# Designing a minibinder for a mixed charged and hydrophobic site on VapC

This site on the ribonuclease VapC from Pseudomonadota posed a problem of mixed chemistry. Acidic side chains and an arginine lay close to valines, a tryptophan and a tyrosine, mostly on helices. Covering nonpolar groups generally favors association, whereas taking water away from charges is costly unless they find new partners.

Target sequence: MVIVLDTNLLVRLLARDDEEQASRVAALLEDRSAFVPLSVLLETEWVLRSVYGLGPSAVTAAFRKLLGLAGVSAEAPGRIAQALRWYEQGFDFAGALHLATAVEVGADALATFDDKLRHLAARHSAGRVIEP

Starting minibinder, 89 residues: SEDEEDAAIQAELAAQSEILLADPDSGIDINKVLHGLFLLVIKAHRKGNKALLKAAIKDFQKIRALNIRLKRERRLMERKYGPDYFANQ

In silico complex, binder last:
């Protein structure tokens, strides 16, 4: 049986600030395979950062631990892995995912108004980013 | 309407939060309030309701900080006076 995890369940599991709810999510996964969409990971990172105040290192560790669990798989795992490497280097997570997407599909560049993303991409030789 | 329901939920959670902050022994279940606020934050974020989102995050963070403090104080009292201290109160 395969289920898709929504953000609220994922946050319960990762933040564990409500042990009863976290245990209910863990029990749900004992006999099920779980799939984590990119959209849920994006929303989860936002919650962990904006609501719980977690930094990139803590979020990355949580995501890598989650995605290393048996029975848990994610949409585009190679893209996520690359995005997490850039995230640790100071990229915002959404920007890192967009850049990883551009590289994966063979695009010539990611176009954005985000000057920080363009600067970081150049500094880390992470892919071509242009301003329109 | 859904907006009226969301506003009612927010108003009740805010009222319960004020009571908890003023009197943590009020009988209000702090974990239920935290869970309700948590779900409201996600709902408000998805709907793009910035005012609701800001209010829900503020209350969530305050009640979460209170809950962490209460758990720490409970562990300290149990450590000092024994694990049965709160069972006998």

All structures and binding outcomes described here were computed, and none was measured.

The starting binder met the target with helices 2 and 3. On helix 2, F38, L39 and I42 gathered around target N8, V41 and H45 lay against target W46, and R46 paired with target D6 and E43. On helix 3, L53, I57 and F60 covered target W46, V51 and Y52, while Q61 and R64 added polar contacts. Each mutant was made from, and compared with, the best design so far, called the baseline.

## 1. L39F

The change L39F, in helix 2, was predicted to be neutral. Leucine had rested against target N8, whereas phenylalanine found no lasting partner, and binder I42 also lost its contact with N8. Meanwhile, binder H35 gained hydrogen bonds to target D18 and Q21, and binder F38 reached target V47. These gains and losses may have cancelled, and the starting design remained the baseline.

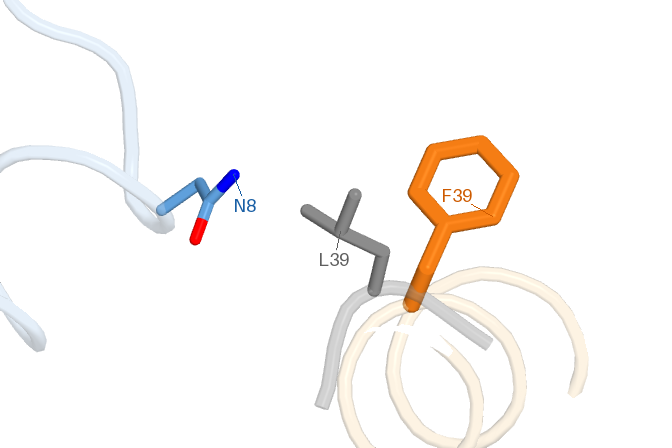
L39F beside target N8, with the old side chain in gray, the new one in orange and the target residue in blue. Here and below, any dashes link polar atoms that lie close in one sampled model; the text follows the consensus of the predictions, so the two can differ.

## 2. H45D, R46A and Q61G

The mutant combining H45D and R46A in helix 2 with Q61G in helix 3 ranked far worse and was dropped. In the baseline, H45 had touched target E43 and W46, R46 had formed salt bridges with target D6 and E43, and Q61 had hydrogen-bonded to the backbone of target V51. The mutant could not be placed reliably. Removing a positive charge and adding a negative one near target carboxylates was plausibly unfavorable, but the three effects could not be separated.

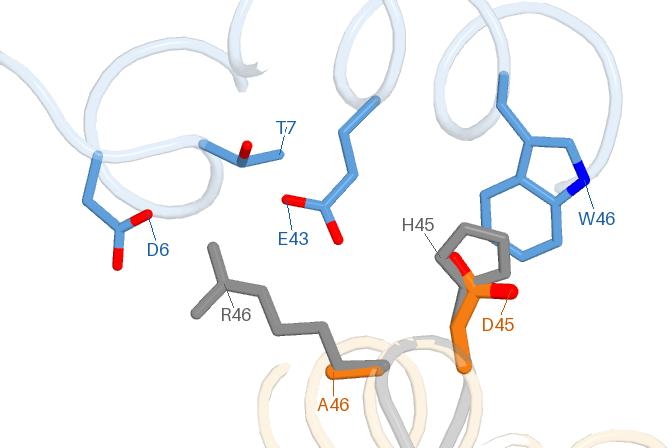
H45D and R46A, superimposed on the earlier design's pose, with target D6, T7, E43 and W46.

## 3. R46I

On its own, R46I was predicted to be strongly deleterious, so arginine stayed. It had both lain against target E43 and paired with the charges of D6 and E43, and without it no convincing binding mode emerged. Short, branched and uncharged, isoleucine can offer little to carboxylates. This suggested that the arginine anchored the binder on the acidic patch.

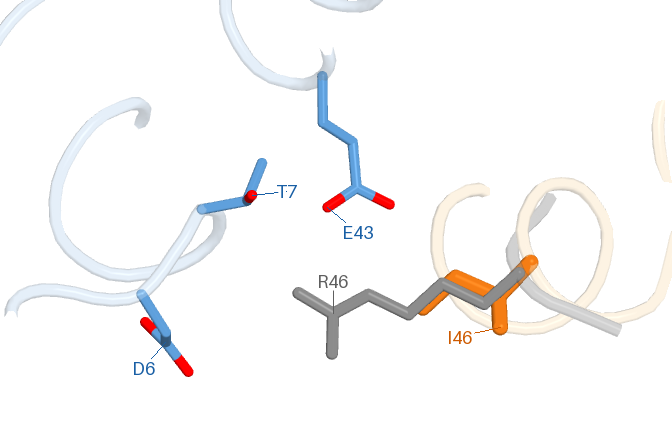
R46I with target D6, T7 and E43.

## 4. F38L

Predicted affinity was higher with F38L, in helix 2, and this mutant became the baseline. Phenylalanine had spanned target N8, V11 and R12, while leucine touched only V11. Elsewhere, binder N31 met target D18 and binder K71 hydrogen-bonded to the backbone of target D17, although binder H45 lost contact with target E43. The smaller side chain may have let the binder settle closer to the target's acidic loop.

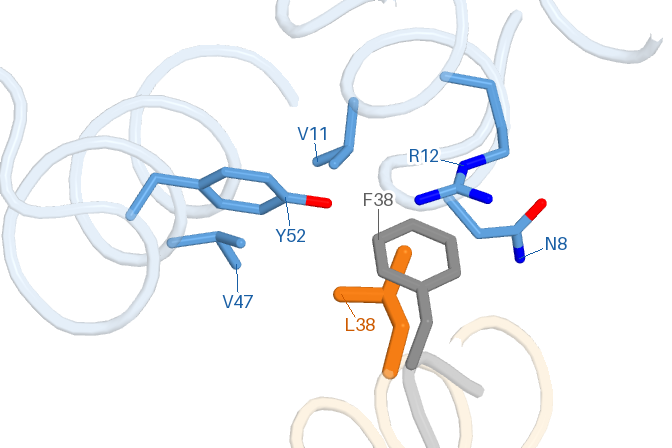
F38L with target N8, V11, R12, V47 and Y52.

## 5. S17A

S17A, in helix 1, ranked about level with the baseline and was not kept. Neither serine nor alanine made a persistent contact with the target, consistent with a position outside the interface.

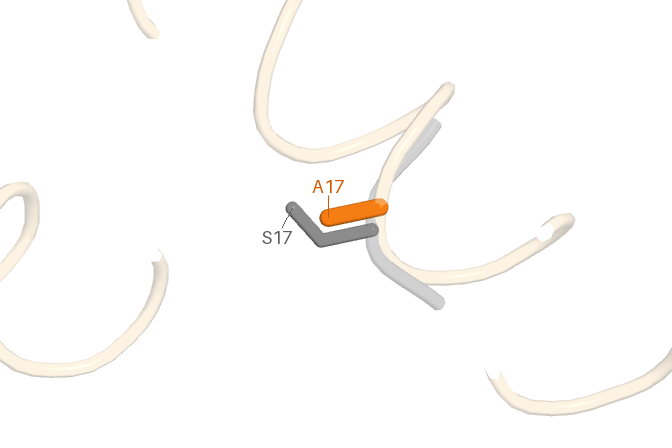
S17A, with no target residue near enough to be drawn.

## 6. L53V

In helix 3, L53V was predicted to be beneficial and joined F38L in the baseline. Both leucine and valine lay against target W46, whose broad indole ring suits a nonpolar neighbor. The contacts did not explain the preference for the shorter side chain.

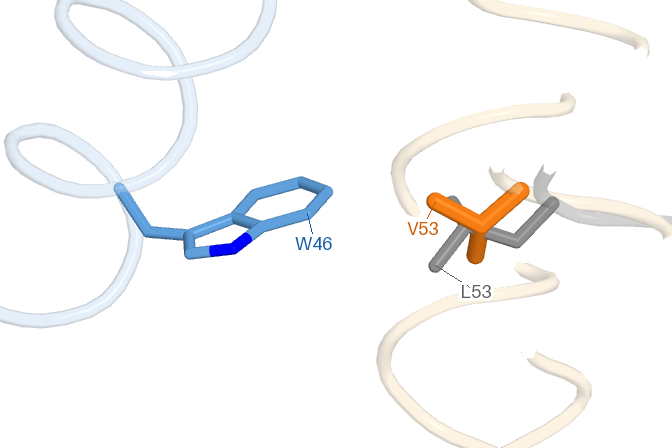
L53V beside target W46.

## 7. H35N

The helix 2 change H35N was predicted to be tolerated, without a clear gain. Histidine had only grazed target R12, whereas asparagine hydrogen-bonded to target R12 and D18. Such bonds replace bonds to water, which may be why they brought so little. The baseline kept histidine.

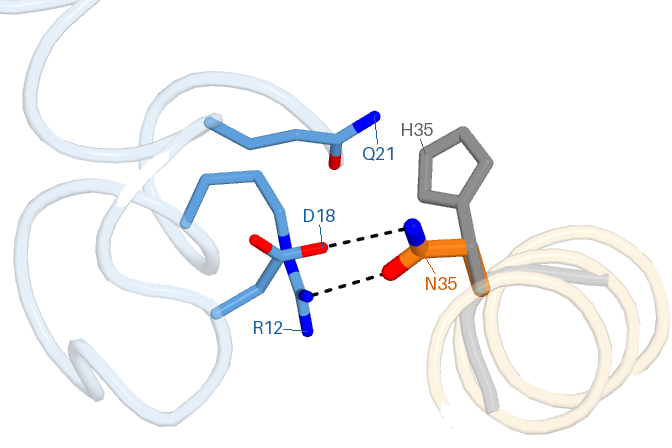
H35N with target R12, D18 and Q21.

## 8. N31H, R46L and F60Y

Together, N31H and R46L in helix 2 and F60Y in helix 3 were predicted to be severely damaging, and none was retained. N31 had brushed target D18, R46 had bridged target D6 and E43, and F60 had covered target V51 and Y52. The mutant's position on the target was too uncertain to assign new contacts. Given the R46I result, losing the arginine was probably enough to account for the drop, leaving the other changes unresolved.

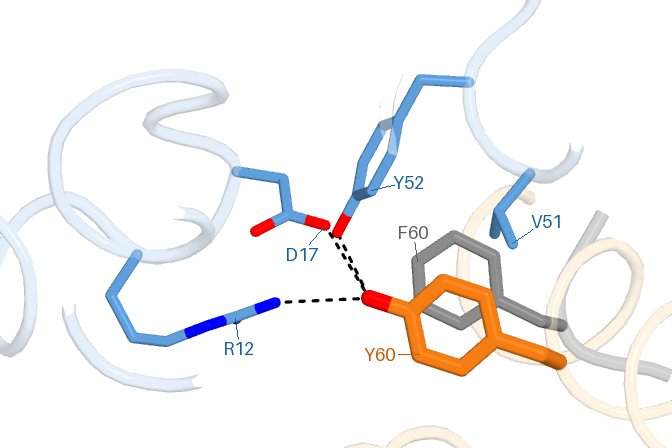
F60Y with target R12, D17, V51 and Y52.

## 9. I57L

I57L, in helix 3, ranked worse and was set aside. Isoleucine had contacted target W46 and V51, but leucine kept only V51. Since the two side chains are similar in size and hydrophobicity, leucine's different branching may have fitted this spot less comfortably.

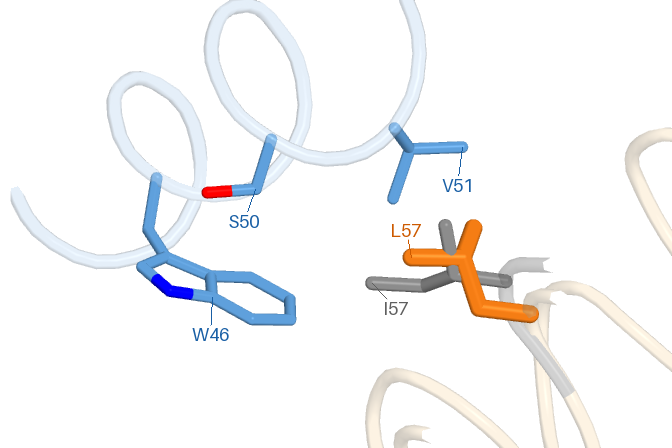
I57L with target W46, S50 and V51.

## 10. I42Y

The change I42Y, in helix 2, was predicted to destabilize the complex greatly, leaving the baseline as it was. Isoleucine had touched target N8. Tyrosine reached target T7, N8 and V47 and hydrogen-bonded to N8, but its neighbors lost partners: binder L38 left target V11, binder L39 left target N8, and binder R46 lost its salt bridge to target D6. The bulky ring probably pushed the helix out of position, costing more than its own contacts supplied.

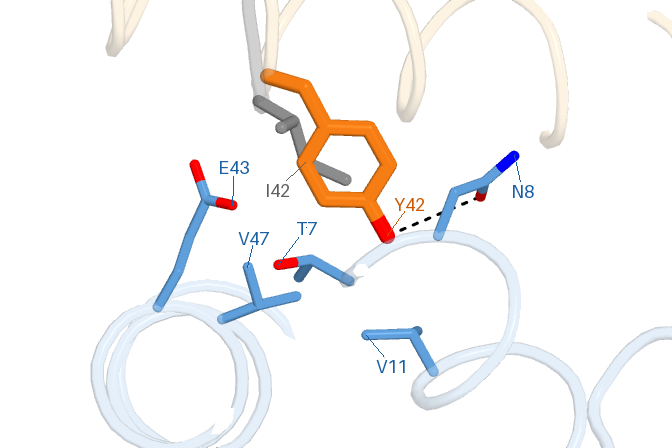
I42Y with target T7, N8, V11, E43 and V47.

## 11. F60W

Predicted affinity was lower with F60W, in helix 3, so phenylalanine stayed. Tryptophan still covered target V51 and Y52, and binder H35 gained contacts with target R12 and D18, including a hydrogen bond to the latter. However, binder Q61 lost its hydrogen bond to the target V51 backbone, and binder R64 came off target Y52. The larger ring may have displaced these neighbors.

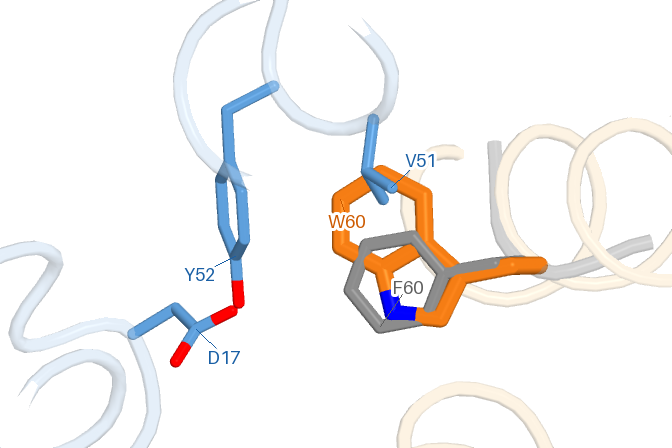
F60W with target D17, V51 and Y52.

## 12. H35N, L39D and H45R

The helix 2 combination of H35N, L39D and H45R was predicted to be advantageous, and all three entered the baseline. N35 lay against target R12, which histidine had only skimmed, and hydrogen-bonded to target D18 and Q21. D39 exchanged leucine's contact with target N8 for a salt bridge to target R12, while R45 rested on target W46 as histidine had. Binder R64 recovered its salt bridge with target D17, and binder R46 lost its packing against target E43 but kept the charge pairing.

The new salt bridge to R12 was an attractive explanation, since H35N alone had been neutral. However, neither L39D nor H45R was tested singly, so the credit belonged to the set.

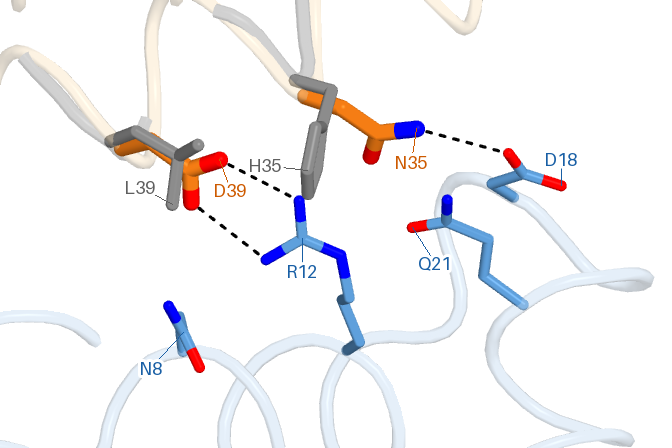
H35N and L39D with target N8, R12, D18 and Q21.

## 13. I57S

I57S, in helix 3, was predicted to be neutral and was not adopted. Isoleucine had leaned on target W46 and V51, whereas serine made only glancing contact with V51. This argued against blaming the I57L penalty simply on the lost W46 contact. An awkward shape may cost more here than a small side chain, although the two mutants came from different baselines.

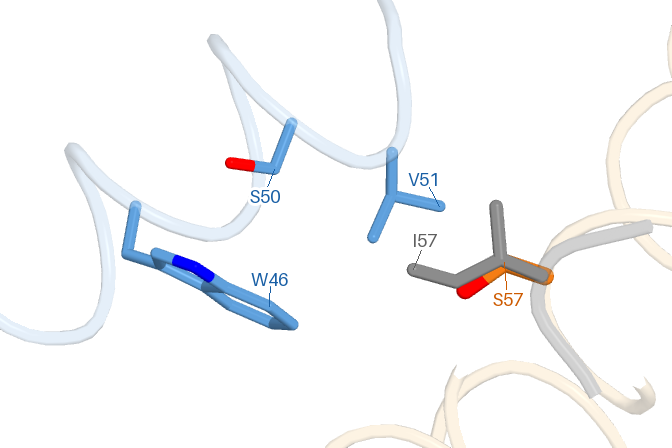
I57S with target W46, S50 and V51.

## 14. L34M

With L34M, in helix 2, predicted affinity was essentially unchanged, and the baseline stood. Leucine had no regular partner on the target, while the longer methionine reached target D17. A nonpolar contact with a charged loop residue probably offered little.

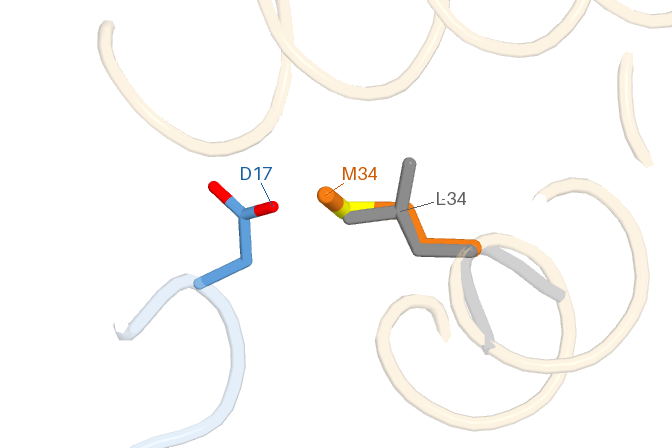
L34M beside target D17.

## 15. N35D

The helix 2 mutant N35D ranked about the same, so asparagine remained. Aspartate formed a salt bridge with target R12 and kept the hydrogen bond to target Q21, but lost the one to target D18. Binder N31 also left D18. In return, binder L38 touched target R12, binder R64 packed against target D17, and binder Q61 hydrogen-bonded to the target S50 backbone. One network apparently replaced another of similar value.

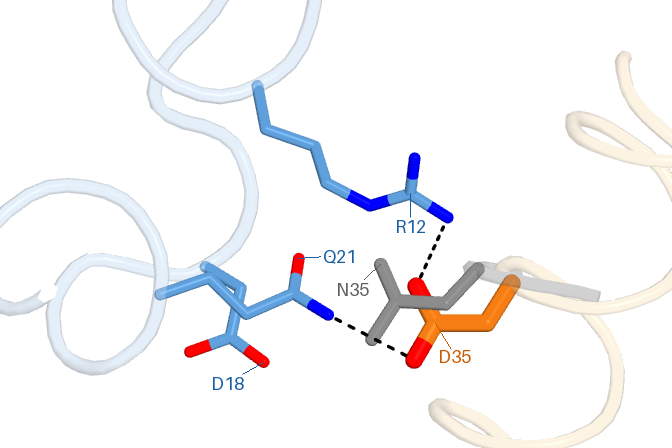
N35D with target R12, D18 and Q21.

## 16. A14V

A14V, in helix 1, was predicted to be neutral and was not carried forward. Neither side chain engaged the target consistently, so the added bulk presumably had no bearing on the interface.

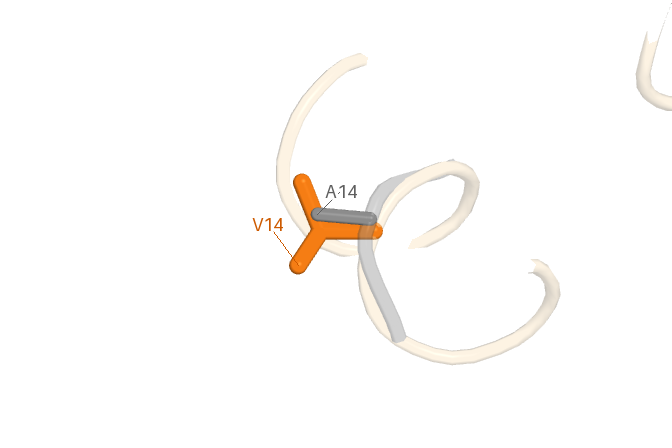
A14V, with no target residue near enough to be drawn.

## What this target wants from a binder

The best design carried H35N, F38L, L39D, H45R and L53V. It ranked far better than the start, and its interface was predicted with confidence.

Final sequence: SEDEEDAAIQAELAAQSEILLADPDSGIDINKVLNGLLDLVIKARRKGNKALVKAAIKDFQKIRALNIRLKRERRLMERKYGPDYFANQ

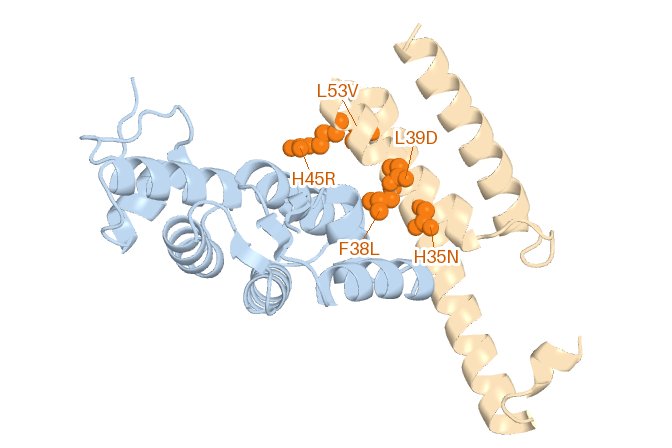
The final complex, with the target in pale blue, the binder in pale orange and side chains that differ from the start as orange spheres.

The predictions most clearly favored arginine at binder position 46, facing target D6 and E43, since every mutant lacking it ranked far worse. Near target R12, D18 and Q21, they favored asparagine at binder position 35 and aspartate at 39, as a set with arginine at 45 over target W46. Aspartate served about equally well at 35.

For packing, the predictions favored moderately sized binder side chains: leucine at 38 against target V11, isoleucine at 42 against N8, valine at 53 against W46, and phenylalanine at 60 against V51 and Y52. Binder position 57 accepted isoleucine or serine. Binder N31, V41, Q61, R64 and K71 completed the modelled interface but were never changed alone.

By these predictions, the changes to avoid were removing the binder's R46, placing tyrosine at 42 or tryptophan at 60, and using leucine at 57. Extra contacts at one position were a poor guide to predicted affinity, particularly when its neighbors lost theirs.